# A minibinder for a bacterial anti-sigma factor antagonist

The starting design is a helical, 70-residue minibinder that lays its third helix across a bacterial anti-sigma factor antagonist.

Target: MRNSLKGVRMEVIEKKQDGICILTLSGRLDANSSEEFREKILQIIEDGAKKVILDCENLNYISSAGLRVVLEATKEIKRHEGKIMLCALQDYIKEVFEVAKFDAFLPIGGSVEGALKEF

Starting design: MSEMEKRLEKILEKNEEEVKEEVKKIIEEKAKDEEDKERLEYKLDLMVGAYFDFGEEYPNIIPIMAKVLE

The two are predicted to dock like this:
């Protein structure tokens, strides 16, 4: 898979644990990578995933285009009676999310391990 | 309501692209240097995008934006 993310490589590694789909995001979720991520996450939801964790420990950047995809996926999985939770946001991204109060409409956890227990 | 909040209220009546452009003008007025400009643009770009995607579910964005810009 050569150059699947334009400009900056973004990787999504999928695994399942206890009926929960864990997506580890690495790199930048921006205008260049967001459409490919959108196709992947919406397909996972359409395939029946109801419990999804986005592990953001290695997510170095998220633009408004990337955030739109996450919000769209949050709405879509809710229509399927499921839930997406973002975990392990890096400090500078977490700071922006706290200032902007995104936790009002986007489930945010501290760690993947904590989120696995909450589902 | 502060003068910035009144300004933002009028701006948010526009479409998303127009709002982002108007907010960028405010950032150029308020930013102390280029680094501060980039920091503000990142924060406000995310907030504006979220507002247009989740408007009614987003808490009152106007005072939040004003605090960041002031």
């Amino acid at each position: 898979m050569r150059n699947s993310l334009k400009g900056v490589r973004m990787e999504v590694i999928e695994k399942k644990q206890d009926g929960i789909c864990i997506l580890t995001l690495s790199g930048r979720l921006d205008a260049n990578s967001s459409e490919e991520f959108r196709e992947k996450i919406l397909q996972i939801i359409e395939d029946g995933a109801k419990k999804v964790i986005l592990d953001c420990e290695n997510l170095n950047y998220i633009s408004s285009a990337g955030l739109r995809v996450v919000l769209e996926a949050t709405k879509e999985i809710k229509r399927h009676e499921g839930k997406i939770m973002l975990c392990a946001l890096q400090d500078y991204i977490k700071e922006v999310f706290e200032v902007a109060k995104f936790d009002a409409f986007l489930p945010i956890g501290g760690s993947v391990e904590g989120a696995l227990k909450e589902f | 309501m502060s003068e910035m909040e009144k300004r933002l209220e009028k701006i948010l009546e526009k479409n998303e692209e127009e709002v982002k452009e108007e907010v960028k003008k405010i950032i150029e007025e308020k930013a102390k240097d280029e680094e501060d400009k980039e920091r503000l643009e990142y924060k406000l770009d995310l907030m504006v995008g979220a507002y247009f995607d989740f408007g009614e579910e987003y808490p009152n964005i106007i005072p939040i934006m004003a605090k960041v810009l002031e």

Binder helix 3 presents Tyr42, Leu46, Ala50 and Phe54 to a largely nonpolar surface that includes target Leu67, Val96, Phe102 and Phe105. Binder Glu16 and Asp53 form salt bridges with target Arg68, while helix 4 and the loop before it reach toward target Ala100 and Lys101.

All structures, and all effects on binding, are computed rather than measured. Each variant makes one swap in the reference, the best design so far, and only an improvement is carried forward.

## Helix 4 and the face of helix 3

I64Y puts tyrosine in place of binder Ile64, which rests against target Lys101 from helix 4. Is binding stronger or weaker?

Prediction: Weaker. Tyrosine still meets target Lys101, but binder Asp53 loses its backbone hydrogen bond to target Lys75. The larger side chain may shift how the binder sits.

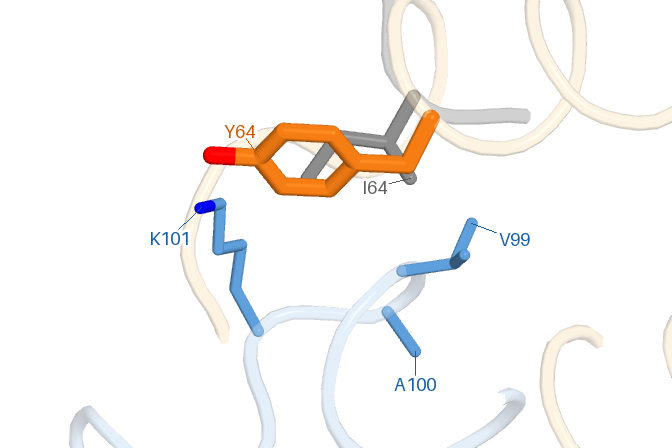
I64Y beside target Val99, Ala100 and Lys101, with the old side chain gray, the new one orange and target residues blue. In every panel, a dashed line is a polar contact in that particular model; a bond that most other predictions lack is treated as absent in the text.

Binder Leu46, in helix 3, nestles among target Ser63, Ser64, Leu67 and Phe102. Is there any binding benefit from L46S?

Prediction: None; it is a large liability. The variant cannot be placed reliably on the target. Small, polar serine probably leaves a nonpolar hollow unfilled.

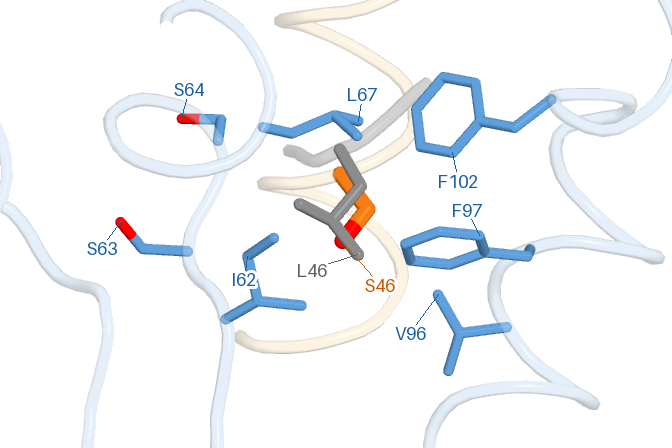
L46S among target Ser63, Ser64, Leu67 and Phe102.

I64K sets a lysine where binder Ile64 touches target Lys101. Does binding get worse or better?

Prediction: Worse, most likely. The lysine reaches target Ala100 as well as Lys101, but binder Asp53 again loses its bond to target Lys75. A longer side chain, bringing positive charge near another lysine, may fit poorly.

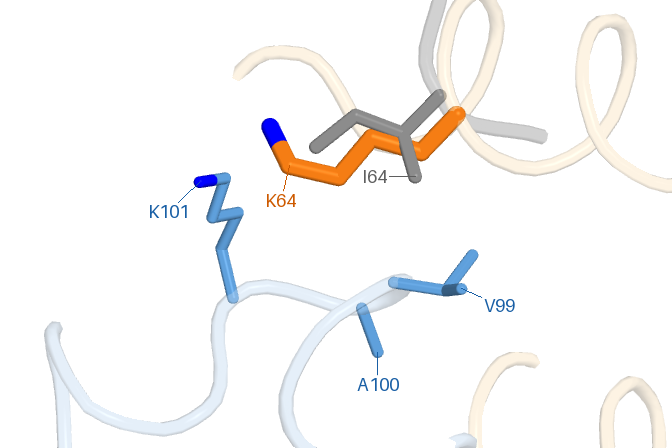
I64K near target Ala100 and Lys101.

Binder Phe54, at the end of helix 3, lies against target Leu71, Lys75 and Phe105. What does adding a hydroxyl, through F54Y, do to the interaction?

Prediction: Nothing notable; it holds. Tyrosine forms a hydrogen bond to the backbone of target Glu72 but leaves Phe105, and the two changes may cancel. The reference keeps Phe54.

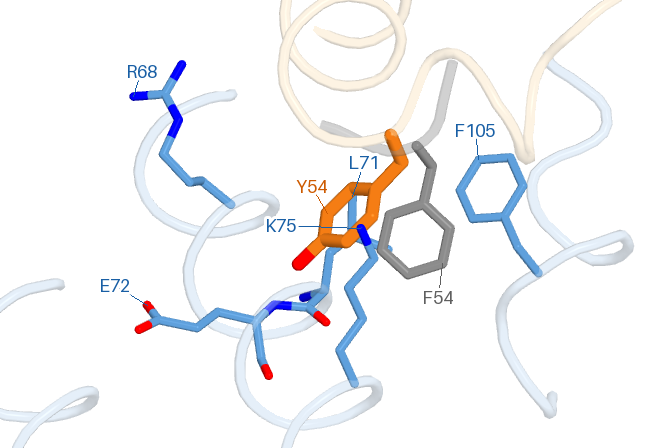
F54Y with target Leu71, Glu72, Lys75 and Phe105.

Binder Ala50 faces target Phe102 and Phe105 from helix 3. Could A50W boost affinity?

Prediction: No, it likely reduces binding sharply. No dependable bound arrangement emerges. A space that suits alanine's methyl group probably cannot hold tryptophan's double ring.

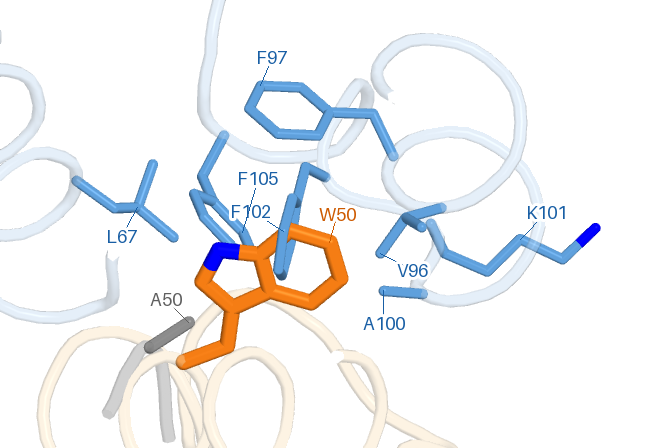
A50W laid onto the earlier design's pose, with target Leu67, Phe102 and Phe105.

L46F brings an aromatic ring to the spot where binder Leu46 meets target Ser63, Ser64, Leu67 and Phe102. Which word fits its binding: stronger or weaker?

Prediction: Much weaker. The ring keeps those neighbors and adds target Val96 and Phe97, yet binder Lys20 and Asp53 lose their hydrogen bonds to target Ser64 and Lys75, respectively. Extra bulk may wedge the surfaces apart. Alongside the serine result, this suggests that the site needs a close match in size.

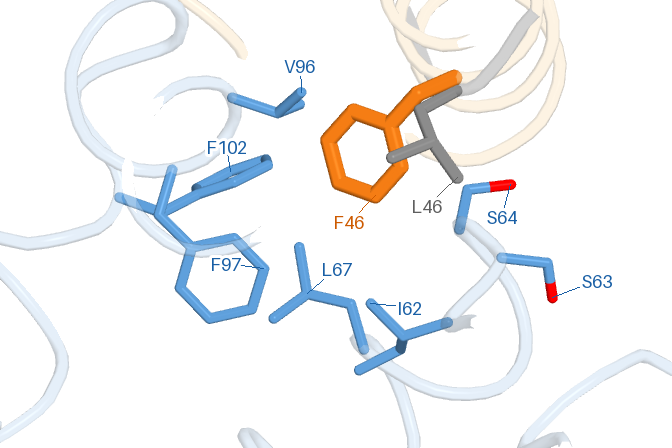
L46F, with the old binder laid onto the new pose, among target Leu67, Val96, Phe97 and Phe102.

In helix 3, binder Tyr42 covers target Tyr61, Ile62 and Val96 and forms a hydrogen bond to the Ile62 backbone. Does Y42D offer any benefit?

Prediction: None; the expected cost is large. The binder's position becomes uncertain. Aspartate is probably too short and charged to replace the ring, and when ionized it cannot donate a hydrogen bond as tyrosine's hydroxyl can.

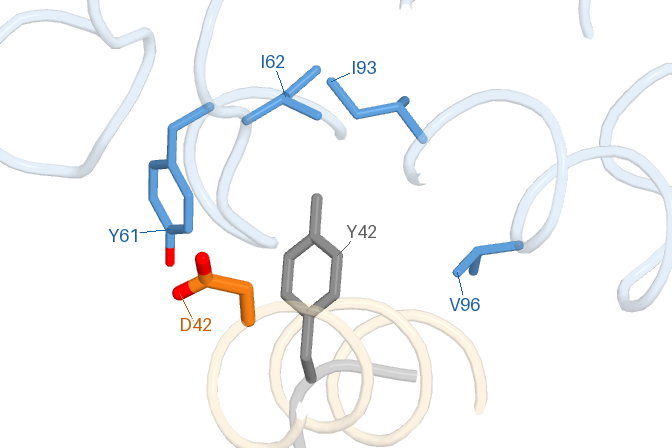
Y42D beside target Tyr61, Ile62 and Val96.

I64M replaces the binder's branched Ile64, next to target Lys101, with an unbranched nonpolar chain. Is binding worse or better?

Prediction: Probably worse. Methionine touches target Ala100 instead of Lys101. Like tyrosine and lysine, it extends farther than isoleucine, so length may matter more here than charge.

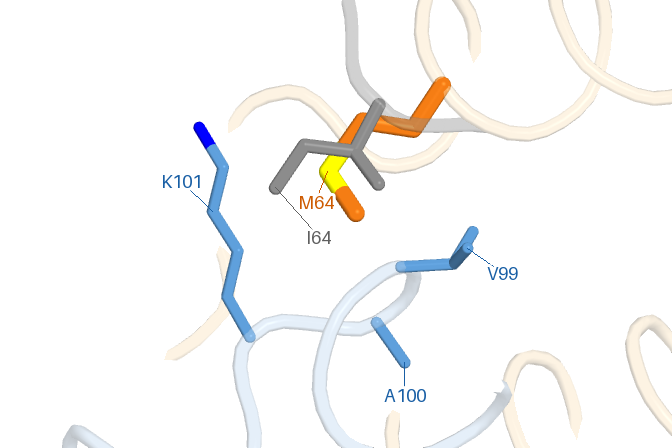
I64M near target Ala100 and Lys101.

## The end of helix 3 and the periphery

F54M exchanges the binder ring that contacts target Leu71, Lys75 and Phe105 for methionine. What happens to the interaction?

Prediction: It tightens greatly, and this variant becomes the reference. Methionine keeps the same partners, although binder Tyr58 loses its packing against target Ala100. The contacts alone do not explain the gain; a flexible chain may follow this surface better than a rigid ring.

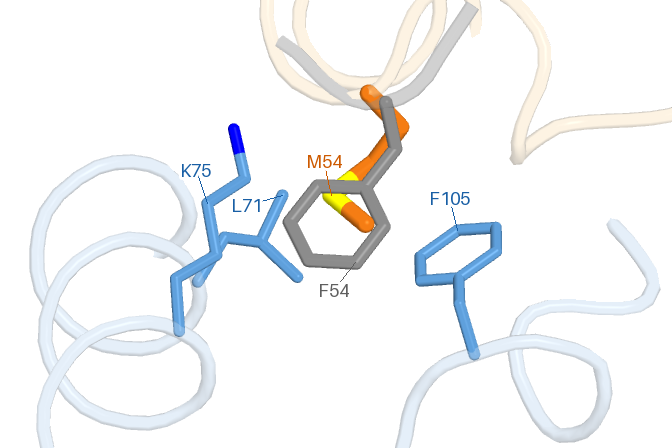
F54M against target Leu71, Lys75 and Phe105.

In the loop after helix 3, binder Tyr58 leans on target Phe102 and Phe105 and forms a hydrogen bond to the backbone of target Ala100. Could Y58F strengthen binding?

Prediction: No, binding likely falls steeply. The aromatic contacts survive, but the hydrogen bond goes with the hydroxyl, which probably anchors the loop. A new bond from binder Asp45 to the backbone of target Ser64 apparently cannot compensate.

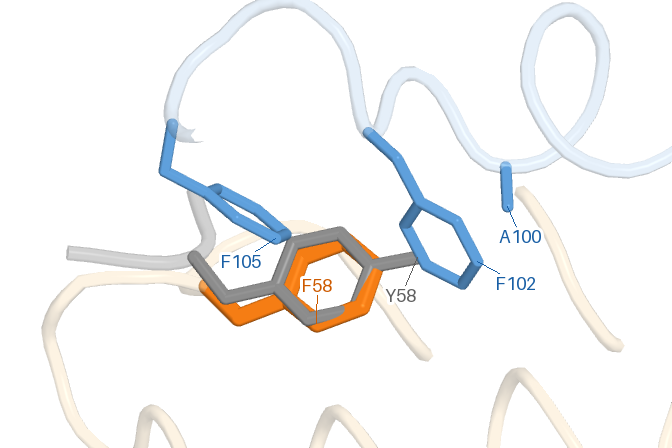
Y58F with target Ala100, Phe102 and Phe105.

Binder Asp36, early in helix 3, has no lasting contact with the target. Is the D36E variant's binding stronger or weaker?

Prediction: Neither; about equal. Glutamate also finds no steady partner, and keeping the same charge away from the interface presumably changes little.

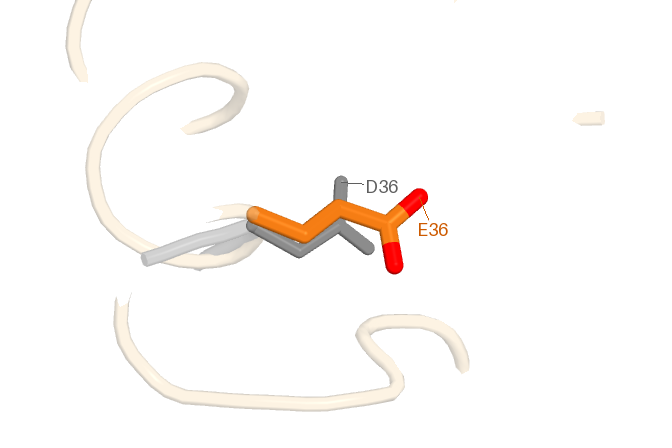
D36E, with no target residue close enough to be drawn.

Binder Pro59, in the loop, sits against target Ala104. Does binding gain anything from P59L?

Prediction: No, the swap is a liability. Leucine fails to maintain that contact. Proline restricts its own backbone and may help hold the loop in shape against the target.

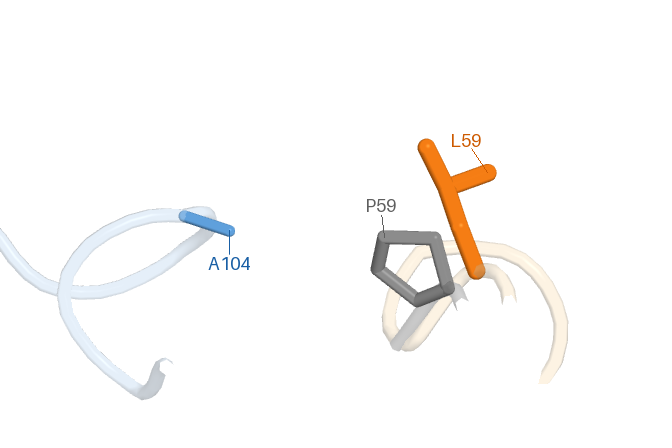
P59L near target Ala104.

In the current reference, binder Ile64 touches both Ala100 and Lys101 of the target. Does I64N make binding worse or better?

Prediction: Most likely neither. Asparagine only grazes target Lys101, while binder Tyr58 regains its packing against target Ala100. Compactness may count for more here than close contact, though the longer replacements were made in a different reference. Ile64 stays.

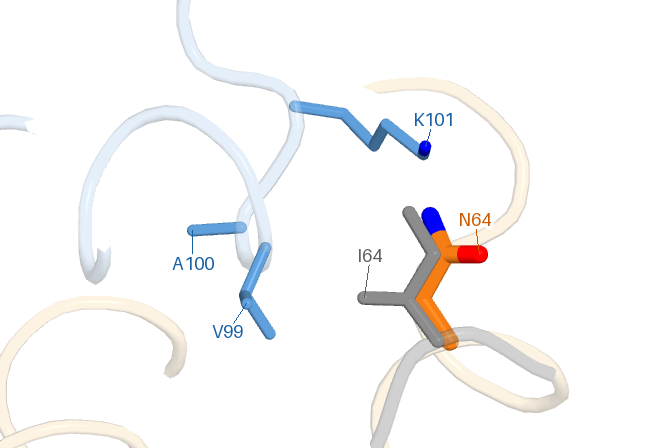
I64N beside target Val99, Ala100 and Lys101.

Binder Glu57, in the loop, just brushes target Lys75 and Phe105. What does E57F do to the interaction?

Prediction: Little; it holds. Phenylalanine merely skims target Phe105, so it probably buries little surface. Binder Asp53 gains contact with target Leu71, while binder Met54 loses contact with target Lys75.

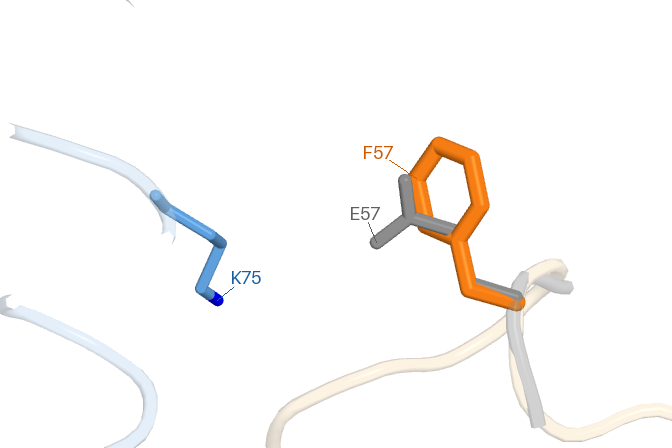
E57F near target Lys75.

## Helix 3 and the adjoining loop

Binder Asp53, in helix 3, lies against target Arg68 in a salt bridge, and its backbone bonds to target Lys75. Could D53F raise affinity?

Prediction: No, binding likely stays level. The ring gives up those polar links but spreads over target Arg68, Leu71, Glu72 and Lys75, and binder Glu57 gains a salt bridge to target Lys75. The gains seem to balance the losses, and Asp53 stays.

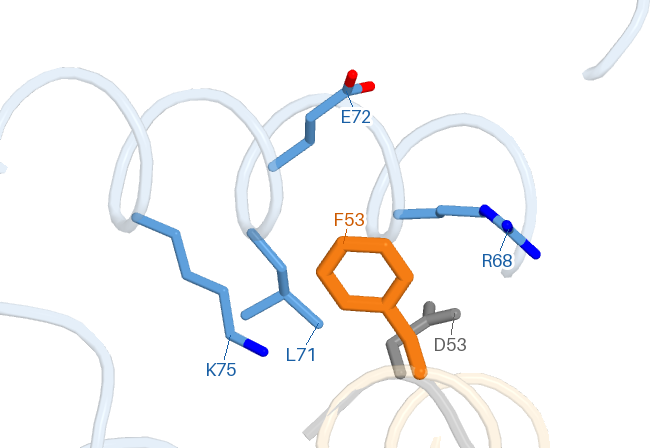
D53F among target Arg68, Leu71, Glu72 and Lys75.

Y58W enlarges the binder loop residue that bonds to the backbone of target Ala100 and touches target Phe102 and Phe105. Does binding come out stronger or weaker?

Prediction: Far weaker. Tryptophan touches all these residues but lacks the hydrogen bond. Phenylalanine loses it too, which supports the idea that the placement of tyrosine's hydroxyl matters.

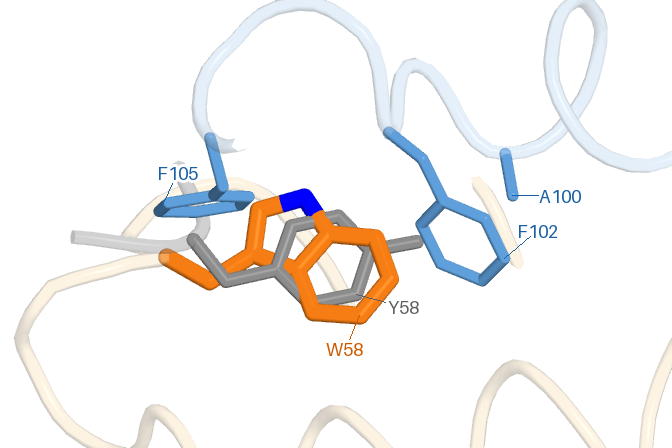
Y58W with target Ala100, Phe102 and Phe105.

Binder Gly49, in helix 3, makes only glancing contact with target Ser64. Is there any benefit from G49T?

Prediction: Yes, binding is expected to improve, and this variant becomes the reference. Threonine settles against target Ser64 and Arg68, although binder Lys20 loses its hydrogen bond to target Ser64. The added side chain probably fills a gap that glycine leaves open.

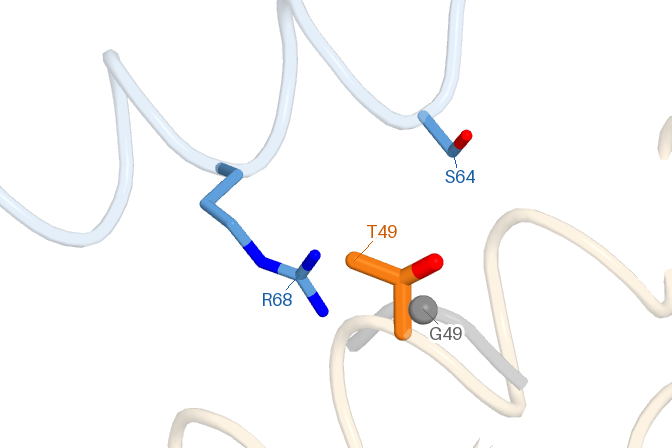
G49T beside target Ser64 and Arg68.

## The whole interface

The best design overall carries F54M and G49T and is predicted to bind far better than the starting design.

Final design: MSEMEKRLEKILEKNEEEVKEEVKKIIEEKAKDEEDKERLEYKLDLMVTAYFDMGEEYPNIIPIMAKVLE

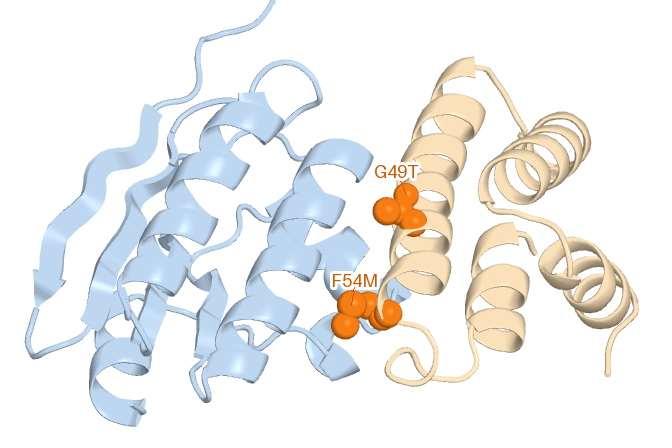
The final complex, with the target pale blue, the binder pale orange and the side chains changed by G49T and F54M as orange spheres.

The predictions favor a closely fitted nonpolar center: binder Leu46 against target Leu67 and Phe102, and a small residue, binder Ala50, against target Phe102 and Phe105. On either side they favor binder Tyr42 and Tyr58, each combining ring packing with a hydrogen bond to the target backbone. Flexible methionine suits binder position 54, threonine suits position 49 beside target Ser64 and Arg68, and proline suits loop position 59.

On the binder, they argue against serine or phenylalanine at 46, great bulk at 50, losing either tyrosine anchor, and longer side chains at 64. Positions 36, 53 and 57 tolerate the swaps tried without gaining from them. Touching more of this target is not enough: predicted binding is best when side chains fit the available space and the tyrosine hydrogen bonds stay intact.